# Substitutions in a nanobody directed at the acetolactate synthase 2 regulatory subunit

The surface covered by the binder is a mixed one. It combines the end of a target helix, the loop that follows it, and the strand into which that loop runs, with a second strand and a basic loop lying alongside. Greasy side chains sit close to an exposed acidic residue, to basic residues, and to backbone groups open to hydrogen bonding. The target is the acetolactate synthase 2 regulatory subunit from Gammaproteobacteria, part of an enzyme of branched-chain amino acid synthesis; the chain used may be one domain of it. The binder is a nanobody, a single antibody domain that reaches its target mainly through three loops, CDR1, CDR2 and CDR3.

Both the structures and the binding outcomes described here were computed; none was measured in an experiment.

Target sequence: MQQYQLVITANRRPETLERLLRVVRHRGFEVISLHSETQEKTLHLQLKVQSEREVELLINQLVKLPDVLDLH

Starting nanobody sequence: QVQLQESGGGLVQAGGSLRLSCAASGNTDNIGIMGWYRQAPGKEREFVASITRSGNTYYADSVKGRFTISRDNAKNTVYLQMNSLKPEDTAVYYCAVKVAPLSDYDEPSVYWGQGTQVTVSS

Backbone model:
Amino acid sequence: MQQYQLVITANRRPETLERLLRVVRHRGFEVISLHSETQEKTLHLQLKVQSEREVELLINQLVKLPDVLDLH
Amino acid sequence: QVQLQESGGGLVQAGGSLRLSCAASGNTDNIGIMGWYRQAPGKEREFVASITRSGNTYYADSVKGRFTISRDNAKNTVYLQMNSLKPEDTAVYYCAVKVAPLSDYDEPSVYWGQGTQVTVSS
Repeated sequence: MQQYQLVITANRRPETLERLLRVVRHRGFEVISLHSETQEKTLHLQLKVQSEREVELLINQLVKLPDVLDLH
Repeated sequence: QVQLQESGGGLVQAGGSLRLSCAASGNTDNIGIMGWYRQAPGKEREFVASITRSGNTYYADSVKGRFTISRDNAKNTVYLQMNSLKPEDTAVYYCAVKVAPLSDYDEPSVYWGQGTQVTVSS
């Protein structure tokens, strides 16, 4: 069981946060903490997630989402 | 608006190497993920590689170990070093960049280059 910190910048749409969290859960990661902050046209997320799975599986899906602008 | 200029394509023998470049110009203050996609004739465009602003890289399984993506943030340029090329790598390669939108309606968040042809002969 390992923990990972992800920082995501995304397009600000009403469904963006829910969609991101759904991908996280669908890939078998548990959200441990979440901080989100909206700016004029962007959403900034700080996520700590936990799983037995490799984080690369999650990140590969997140970077493909059109609304995900950056991830680190 | 962001404009993308690709270069570096061409004809190469199997086993050879090419380096693609894509320079972004215009309103480049908010460029995030940069990447490469490719499309062979009669096939759908497929992901090749991407790189985040902080330098994290992601690759399609078909190119892992052979291709290396990199970026120069000062030049707003992304590169794709392609080694050990195979005939299956033949395609038009497209640069893509993700940009935080400046307006709500008409500004896309993903900009595409015009494409550069890569042909790998056996």

Residues are numbered sequentially along each chain as shown, not by an antibody numbering scheme.

In the starting model, binder Ile33 in CDR1 packed on the target's Val63, Leu69 and Asp70 and paired with Leu69 backbone to backbone. In CDR2, binder Thr52 packed on the target's Leu71, the backbone of binder Arg53 hydrogen-bonded to Asp70, and binder Tyr58 lay on Ile59 and Val63. CDR3 supplied the rest. The side chain of binder Lys98 hydrogen-bonded to the target backbone at Val63, Leu65 and Val68, binder Pro101 packed on Asn11, binder Asp104 formed a salt bridge with Lys41, and binder Ser109 hydrogen-bonded to Asn11. This nanobody was the first reference. Each design was compared with the reference of the moment and replaced it only when predicted to bind better.

## Thr52→Trp/Arg53→Asn/Ser103→Gln

Grafting Thr52→Trp/Arg53→Asn/Ser103→Gln onto the reference was predicted to loosen its grip on the target. In the reference, binder Thr52 packed on the target's Leu71, the backbone of binder Arg53 hydrogen-bonded to Asp70, and binder Ser103 in CDR3 only grazed Lys41. The model could not place the variant reliably, so its new contacts are unknown. Tryptophan is far bulkier than threonine and may have fitted poorly beside Leu71, but the three substitutions were made together and the loss cannot be assigned to one of them. The starting nanobody remained the reference.

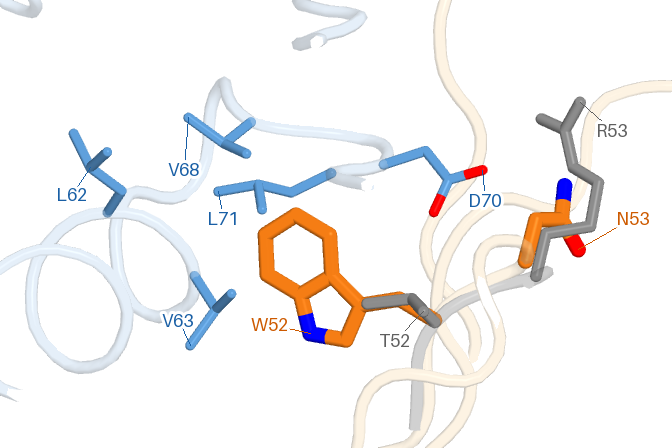
Thr52→Trp and Arg53→Asn laid onto the earlier design's pose, with the old side chains in gray, the new ones in orange, and the target's Val63, Asp70 and Leu71 among the residues in blue. Only one of the repeated predictions is pictured each time, with dashes for its possible hydrogen bonds; some don't hold up in repeat predictions, and the text doesn't count them.

## Asp104→Pro

The next design was the Asp104→Pro variant, and its predicted binding was weaker than that of the reference. Binder Asp104, in CDR3, had formed a salt bridge with the target's Lys41. Proline carries no charge and cannot replace that attraction, which probably accounts for at least part of the loss. The model gave no dependable position for the altered complex, so any compensating contacts remain unseen. The reference was kept.

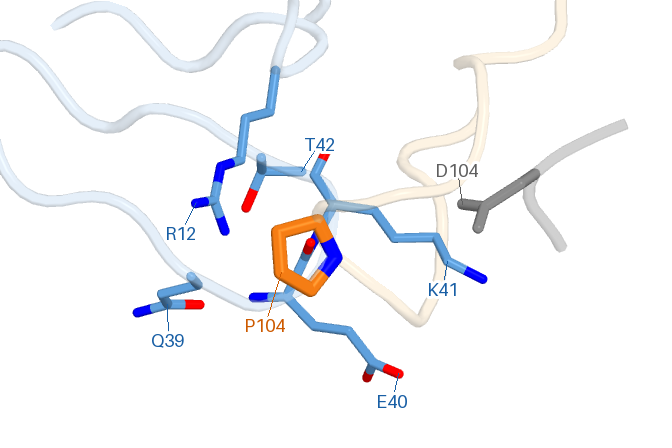
Asp104→Pro laid onto the earlier design's pose, near the target's Arg12, Glu40 and Lys41.

## Pro101→Ser

Carrying Pro101→Ser, the binder was predicted to be unchanged in binding relative to the reference. Binder Pro101 had packed on the target's Asn11. Serine gave up that packing, but its backbone hydrogen-bonded to the same residue. Nearby, binder Lys98 now packed on Pro66, the backbone of binder Val99 hydrogen-bonded to Asn11, and binder Leu102 packed on Lys41. These gains may have offset the smaller side chain. With no predicted advantage, the substitution was not carried forward.

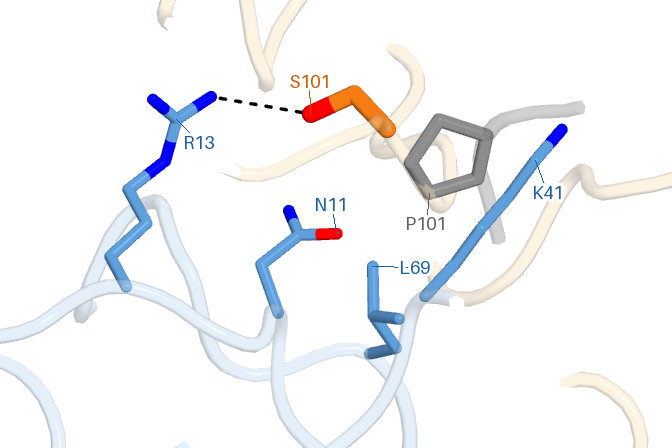
Pro101→Ser in CDR3, near the target's Asn11, Arg13, Lys41 and Leu69.

## Gly32→Met/Ser50→Asp/Ala100→Ser

For Gly32→Met/Ser50→Asp/Ala100→Ser, the model expected binding to fall by a large margin. All three positions had made only light contact in the reference: binder Gly32 (CDR1) with the target's Leu69 and Asp70, binder Ser50 (CDR2) with Val63, and binder Ala100 (CDR3) with Thr42 and Leu69. No trustworthy arrangement was obtained for the variant. One possible factor is the placing of a charged aspartate beside greasy Val63, although the combination does not separate this from the effects of methionine and serine. The reference again stood.

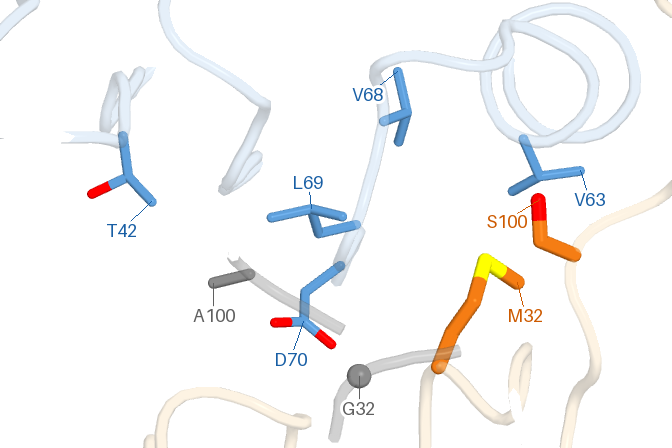
Gly32→Met and Ala100→Ser, near the target's Thr42, Val63, Leu69 and Asp70.

## Thr52→Ser/Lys98→Asn/Pro101→Leu

Grafting Thr52→Ser/Lys98→Asn/Pro101→Leu onto the reference was predicted to improve its grip on the target by a large margin. Binder Ser52 hydrogen-bonded to the target's Asp70 and packed on it, where Thr52 had packed on Leu71. Binder Asn98 kept side-chain hydrogen bonds to the target backbone at Leu65 and Val68, exchanged the one at Val63 for one at Pro66, and packed on Pro66 instead of Leu69. Binder Leu101 still packed on Asn11 and added a backbone hydrogen bond to it.

Other CDR2 residues joined in, with binder Ser54 and Asn56 both hydrogen-bonding to Asp70, while framework residue Phe47 packed on Asn60. There were costs: binder Ile33 lost its backbone pairing with Leu69 and its packing on Asp70, and binder Ser109 lost its hydrogen bond to Asn11. The new polar contacts with acidic Asp70 probably helped, but the share owed to each substitution is unknown. This design became the reference.

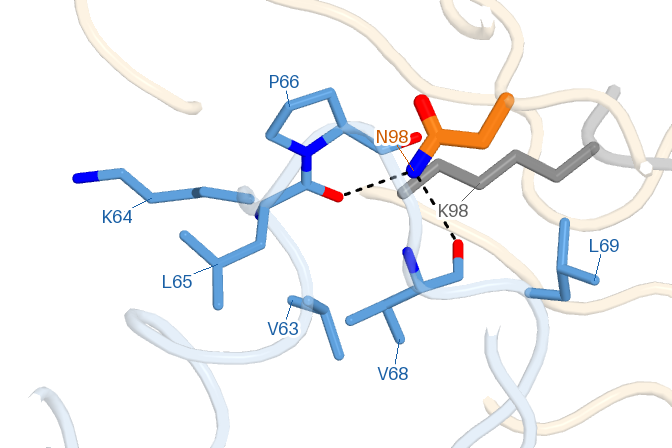
Lys98→Asn in CDR3, near the target's Val63, Leu65, Pro66 and Val68.

## Ser52→Tyr/Ala100→Gln/Glu107→Trp

The Ser52→Tyr/Ala100→Gln/Glu107→Trp variant was assessed next, and its predicted binding was far weaker than that of the reference. Binder Tyr52 packed on the target's Asp70 and Leu71 but lost the hydrogen bond that Ser52 had made to Asp70. The hydrogen bonds from binder Ser54 and Asn56 to Asp70 disappeared as well, as did the one from the backbone of binder Tyr59 to Asn60. In CDR3, binder Gln100 packed on Thr42 and Leu69, whereas Trp107 had no steady contact in place of the backbone hydrogen bond from Glu107 to Arg13. The lost polar contacts around Asp70 are a likely contributor, though the three substitutions cannot be separated. The reference did not change.

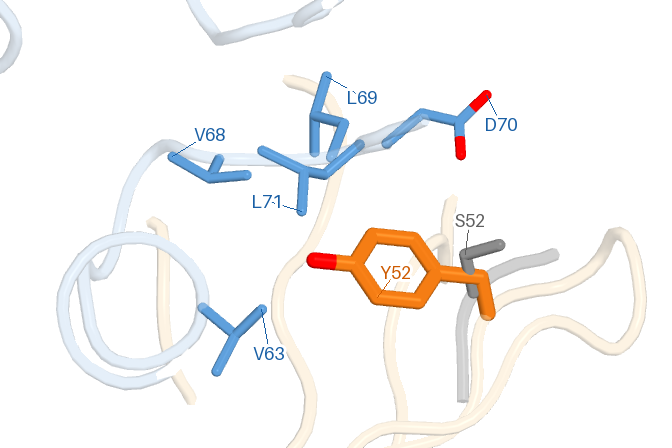
Ser52→Tyr in CDR2, near the target's Val68, Leu69, Asp70 and Leu71.

## Arg53→Ser/Leu101→Pro/Tyr105→Asp

Carrying Arg53→Ser/Leu101→Pro/Tyr105→Asp, the binder was predicted to be severely impaired in binding relative to the reference. Binder Leu101 had packed on the target's Asn11 and hydrogen-bonded to it through its backbone; Pro101 did neither and packed on Lys41 instead. Binder Arg53 had no steady target contact, and nor did Ser53. The backbone of Asp105 gained a hydrogen bond to Arg13, but binder Asn98 lost its hydrogen bond to the backbone of Pro66. Losing the Asn11 contacts may have mattered most, an inference the joint changes leave untested. The reference was retained.

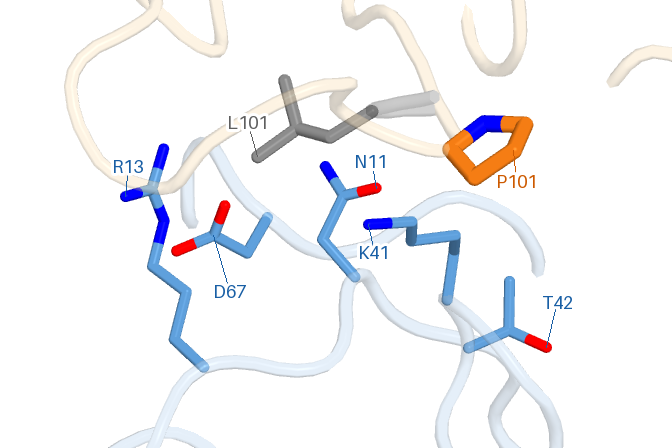
Leu101→Pro in CDR3, near the target's Asn11, Arg13, Lys41 and Asp67.

## Leu102→Asp

For Leu102→Asp, the model expected binding to hold. Binder Leu102, in CDR3, made only slight contact with the target's Lys41, and so did Asp102. Opposite charges might have been expected to attract here, but no salt bridge appeared in the model. Since neither side chain was much engaged, the flat result is unsurprising. Leucine stayed in the reference.

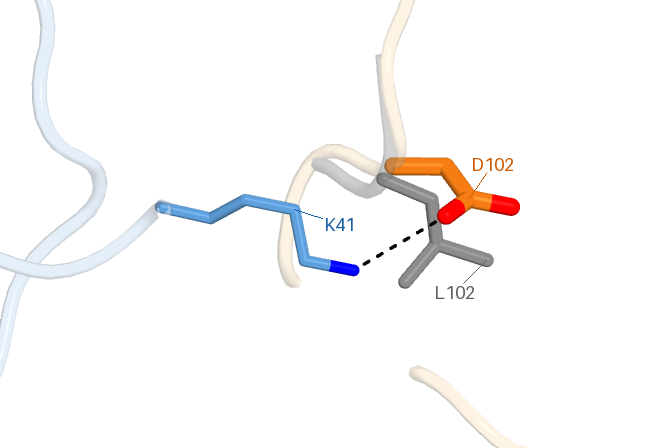
Leu102→Asp in CDR3, near the target's Lys41.

## Gly32→Ala

Grafting Gly32→Ala onto the reference was predicted to improve its grip on the target. Binder Gly32, in CDR1, had scarcely met the target's Leu69, while Ala32 packed on it. In CDR3, the backbone of binder Tyr105 also gained a hydrogen bond to Arg13. Alanine adds a single methyl group, and the likely benefit is a little more nonpolar contact with a greasy leucine. The design with Ala32 became the reference.

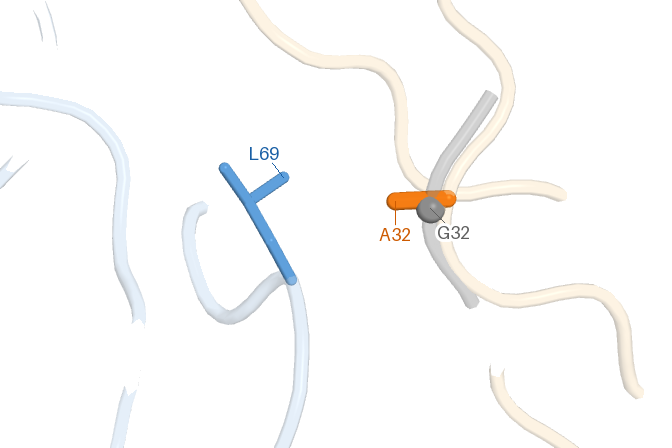
Gly32→Ala in CDR1, near the target's Leu69.

## Ser109→Arg

The Ser109→Arg variant came next, and its predicted binding was stronger than that of the reference. Binder Ser109, late in CDR3, had hydrogen-bonded to the target's Asp67 and to the backbone of Pro66. Arg109 made neither bond and only skimmed Pro66. The gains lay in its neighbors: binder Leu101 now packed on Arg13, and binder Pro108 packed on Arg13 and Pro66. Against this, binder Phe47 lost its packing on Val63, and binder Asn98 lost its packing on Pro66 and its hydrogen bond to the backbone of Leu65. The added neighboring packing may explain the improvement, but arginine's own contacts do not. This design became the reference.

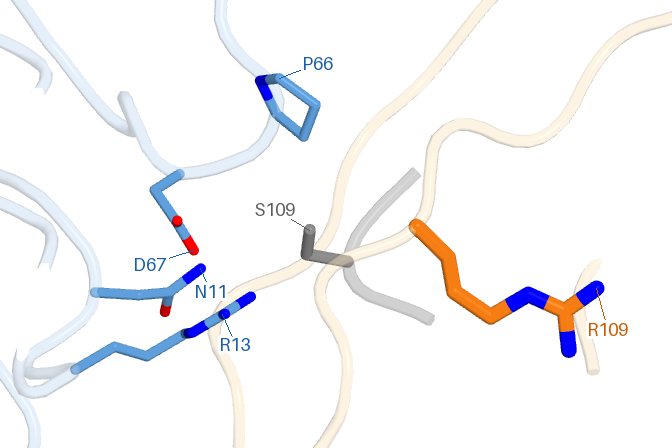
Ser109→Arg in CDR3, near the target's Asn11, Arg13, Pro66 and Asp67.

## Ser52→Tyr/Tyr59→Trp/Glu107→Asp

Carrying Ser52→Tyr/Tyr59→Trp/Glu107→Asp, the binder was predicted to be greatly impaired in binding relative to the reference. Binder Ser52 had hydrogen-bonded to the target's Asp70 and packed on it, the backbone of binder Tyr59 had hydrogen-bonded to Asn60, and binder Glu107 had lightly touched Arg13. The variant's pose was too uncertain to show what replaced these contacts. Tyrosine's bulk at position 52 may have been unfavorable, as it may have been in the earlier combination containing the same substitution, but neither design isolates it. The reference was unchanged.

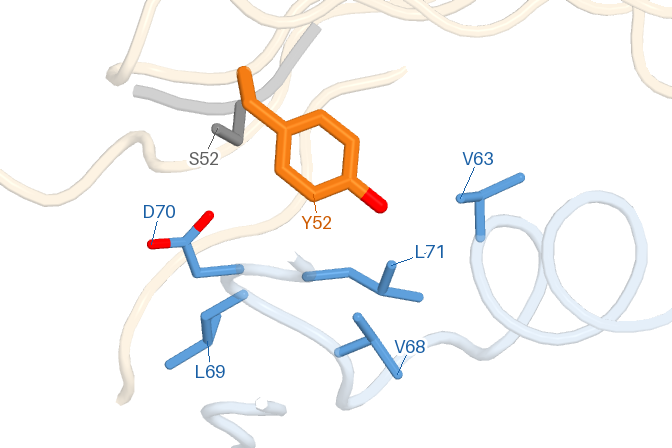
Ser52→Tyr in CDR2 of the later reference, near the target's Val63, Leu69, Asp70 and Leu71.

## Ala32→Pro/Ser54→Asn/Ala100→Ser

For Ala32→Pro/Ser54→Asn/Ala100→Ser, the model expected binding to fall sharply. In the reference, binder Ala32 and Ala100 both packed on the target's Leu69, from CDR1 and CDR3 respectively, and binder Ser54 hydrogen-bonded to Asp70 from CDR2. The complex could not be modelled with confidence after the changes. Polar serine is less suited than alanine to a leucine surface, which may have contributed, but proline and asparagine arrived at the same time. The reference stayed in place.

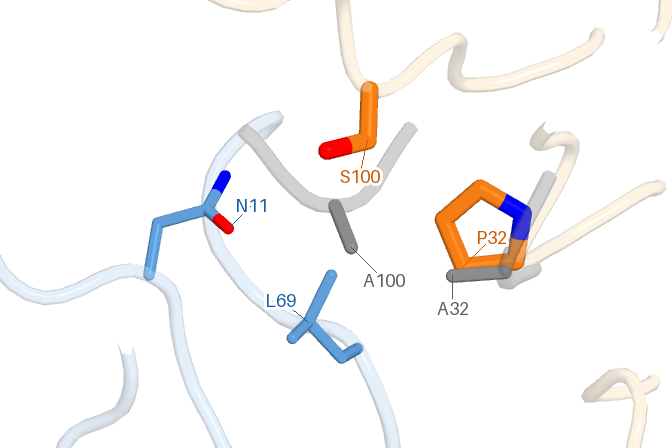
Ala32→Pro and Ala100→Ser, near the target's Asn11 and Leu69.

## Ser103→His

Grafting Ser103→His onto the reference was predicted to leave its grip on the target unchanged. Binder Ser103, in CDR3, had barely reached the target's Lys41, and His103 made no lasting contact at all. A side chain with so small a part in the interface had little to lose, which fits the flat prediction. Serine was kept.

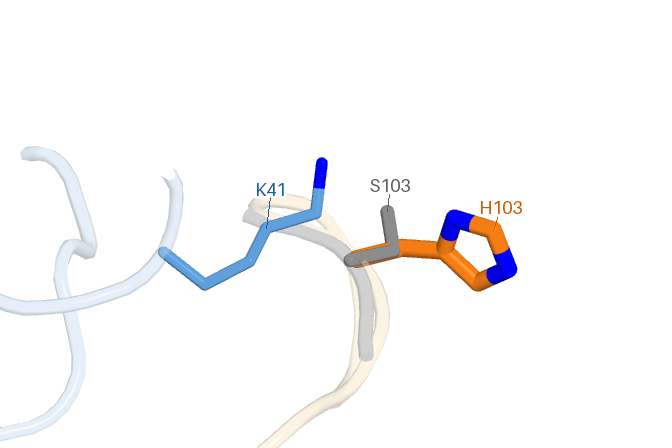
Ser103→His in CDR3, near the target's Lys41.

## Ser52→Thr/Pro108→Glu/Arg109→Ser

The Ser52→Thr/Pro108→Glu/Arg109→Ser variant followed, and its predicted binding was weaker than that of the reference. Binder Thr52 only brushed the target's Asp70, and the hydrogen bonds from binder Ser54 and Asn56 to Asp70 were lost, along with the one from Asn56 to the backbone of Leu71. Glu108 made no steady contact where Pro108 had packed on Arg13, Pro66 and Asp67.

Some contacts moved the other way. Ser109 hydrogen-bonded to Asp67 and packed on it, binder Asp104 formed a salt bridge with Lys41, binder Phe47 packed on Val63, and binder Asn98 regained its hydrogen bond to the backbone of Leu65. The losses around Asp70 and Pro66 probably outweighed these gains, but the combination does not show which substitution was responsible. None was carried forward.

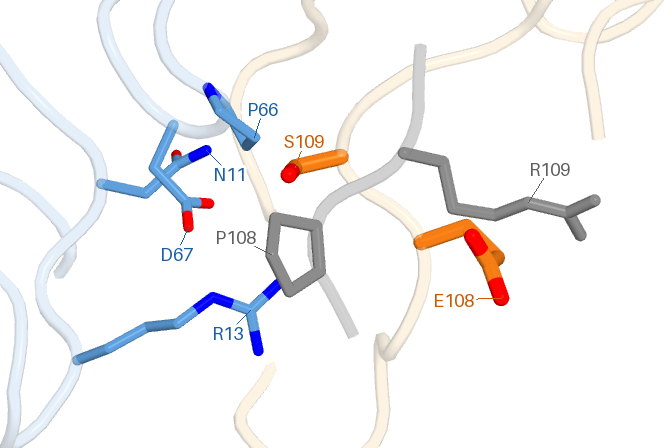
Pro108→Glu and Arg109→Ser in CDR3, near the target's Asn11, Arg13, Pro66 and Asp67.

## Val110→His

Carrying Val110→His, the binder was predicted to be unchanged in binding relative to the reference. Binder Val110, at the end of CDR3, packed on the target's Pro66. His110 preserved that packing and added a hydrogen bond to the backbone of Lys64, while binder Asn98 also packed on Pro66. The extra contacts brought no predicted benefit, and the model offers no clear reason. Valine remained in the reference.

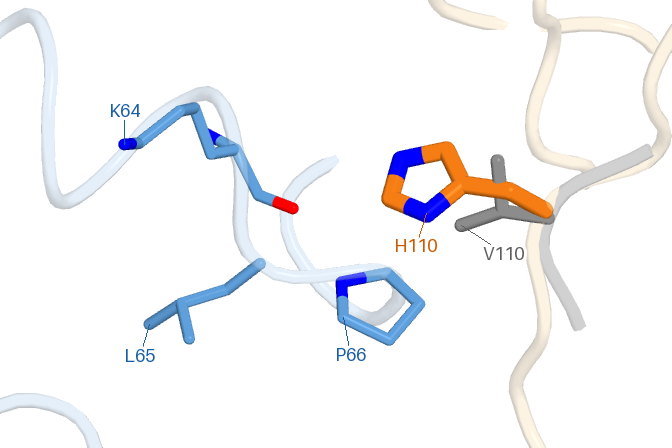
Val110→His in CDR3, near the target's Lys64, Leu65 and Pro66.

## Asn56→Ile

For Asn56→Ile, the model expected binding to fall steeply. The side chain of binder Asn56, in CDR2, had hydrogen-bonded to the target's Asp70 and to the backbone of Leu71. Ile56 packed on His72 instead. Binder Ser52 also lost its packing on Asp70, and binder Tyr58 its hydrogen bond to that residue. Isoleucine's side chain cannot form hydrogen bonds, so it could not replace asparagine's polar contacts, the likeliest source of the loss. With only one substitution made, the effect belongs to this position. Asparagine was retained.

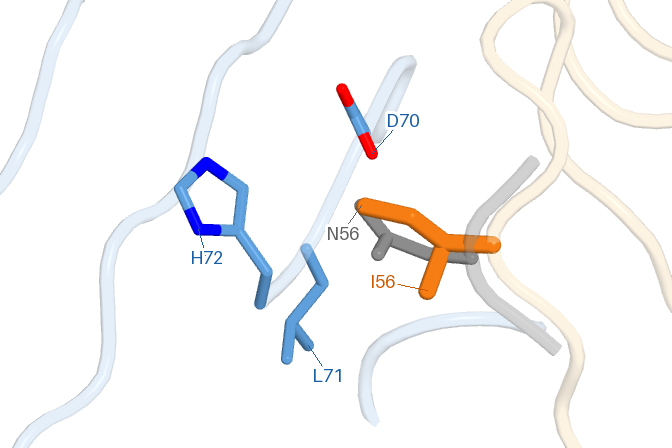
Asn56→Ile in CDR2, near the target's Asp70, Leu71 and His72.

## Ser52→Thr

Grafting Ser52→Thr onto the reference was predicted to loosen its grip on the target by a large margin. Binder Thr52 still hydrogen-bonded to the target's Asp70 and packed on it, much as Ser52 had. Binder Phe47 gained packing on Val63, while binder Tyr58 lost its hydrogen bond to Asp70. Threonine is slightly larger than serine, and that small difference may have disturbed the neighboring contact, yet the changes look modest beside so large a predicted loss. They do not fully explain it. Serine stayed.

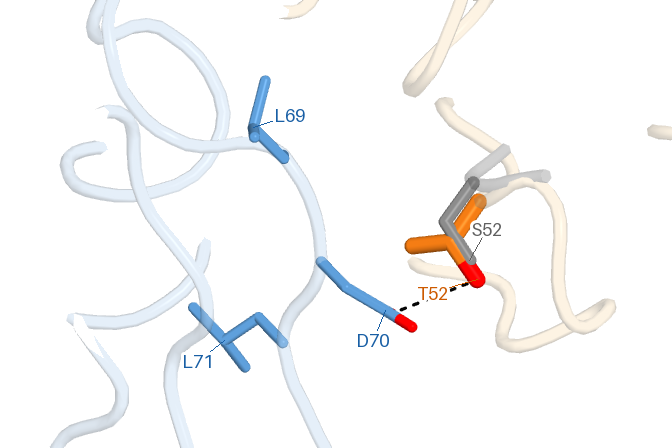
Ser52→Thr in CDR2, near the target's Leu69, Asp70 and Leu71.

## Val99→Leu

The Val99→Leu variant was assessed next, and its predicted binding was on par with that of the reference. Binder Val99, in CDR3, hydrogen-bonded to the target's Asn11 through its backbone, and Leu99 did the same. Binder Phe47 also packed on Val63. Because the key contact at position 99 came from the backbone, exchanging one nonpolar side chain for another probably mattered little. The reference was not replaced.

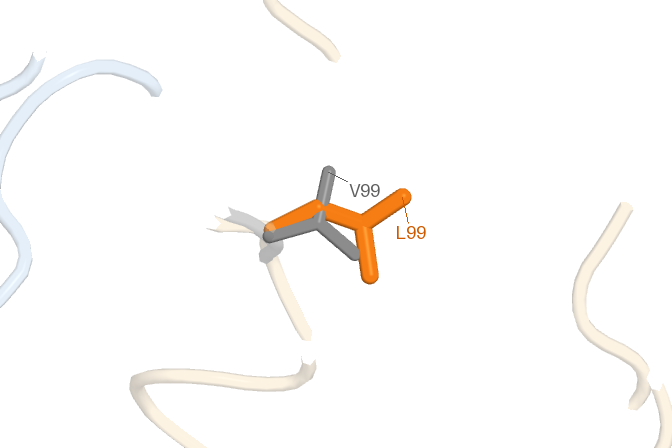
Val99→Leu in CDR3, with no target residue close enough to be drawn.

## Ala32→Gly

Carrying Ala32→Gly, the binder was predicted to be unchanged in binding relative to the reference. This substitution restored the glycine of the starting nanobody. Binder Gly32 only grazed the target's Leu69, where Ala32 had packed, and binder Asn56 lost its hydrogen bond to the backbone of Leu71. The contacts suggest a small loss, but the prediction did not register one. Alanine's earlier advantage may therefore have depended on the residue then at position 109, the only difference between the two backgrounds. Ala32 was kept.

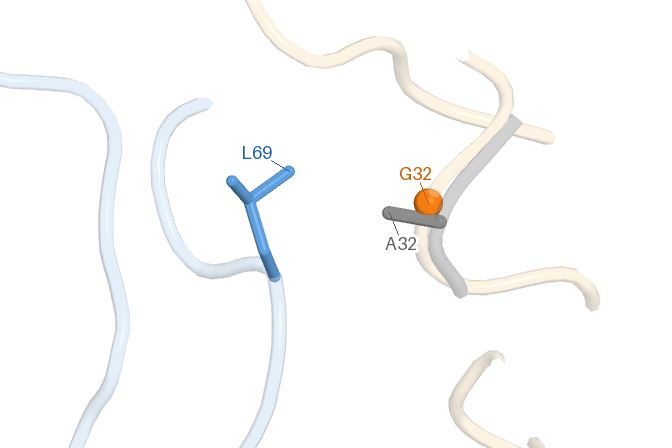
Ala32→Gly in CDR1, near the target's Leu69.

## The final design

The best design overall was the reference established with Ser109→Arg. It differs from the starting nanobody by Gly32→Ala, Thr52→Ser, Lys98→Asn, Pro101→Leu and Ser109→Arg, and was predicted to bind far better than that starting point.

Final nanobody sequence: QVQLQESGGGLVQAGGSLRLSCAASGNTDNIAIMGWYRQAPGKEREFVASISRSGNTYYADSVKGRFTISRDNAKNTVYLQMNSLKPEDTAVYYCAVNVALLSDYDEPRVYWGQGTQVTVSS

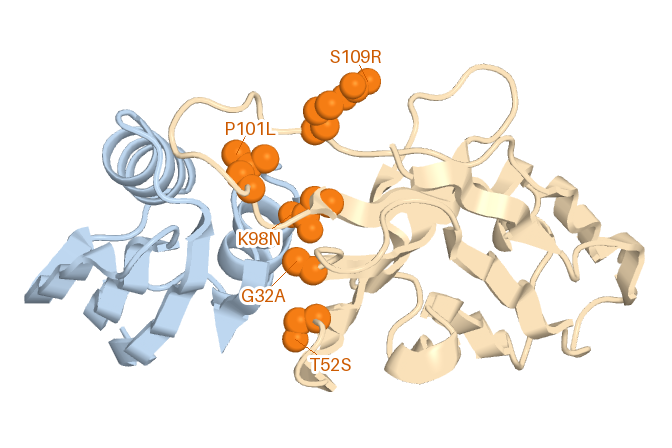
The whole final complex, with the target in pale blue, the binder in pale orange, and the side chains that differ from the starting nanobody as orange spheres.

## What this target wants from a binder

The predictions favor a small, polar CDR2 surface facing the target's Asp70. In the final model, binder Ser52, Ser54, Asn56 and Tyr58 all hydrogen-bond to that residue. Asparagine at position 56 has the clearest support, since isoleucine alone was predicted to cost a great deal. Serine is favored at position 52: threonine alone was predicted to be much worse, and combinations containing tryptophan or tyrosine also fared poorly. The contacts only partly explain this preference.

Around the target's Leu69, small nonpolar side chains are the safer choice. Binder Ala32 and Ala100 both pack there. Alanine at position 32 helped in one background and made no predicted difference in another, so its value is uncertain. Serine or glutamine at position 100 appeared only in combinations that lost heavily, which advises caution but proves nothing about that position alone.

In CDR3, the predictions favor Asn98, which hydrogen-bonds to the target backbone at Pro66 and Val68, and Leu101, which packs on Asn11 and Arg13. Both entered together with Ser52, so their separate worth is unknown. Pro108 packs on Arg13, Pro66 and Asp67; glutamate there was tried only in a weaker combination. Arg109 was predicted to help when introduced alone, although it barely touches the target. An acidic residue at position 104 suits the basic loops: Asp104 pairs with Lys41 in the starting model and Arg12 in the final one, and proline was predicted to be worse.

Other positions appear more forgiving. Single substitutions at 99, 102, 103 and 110 were predicted to leave binding unchanged, so they offer room for variation but little evidence of gain. Above all, the predictions advise against placing bulky or greasy side chains where CDR2 meets Asp70, and against giving up the acidic residue at position 104.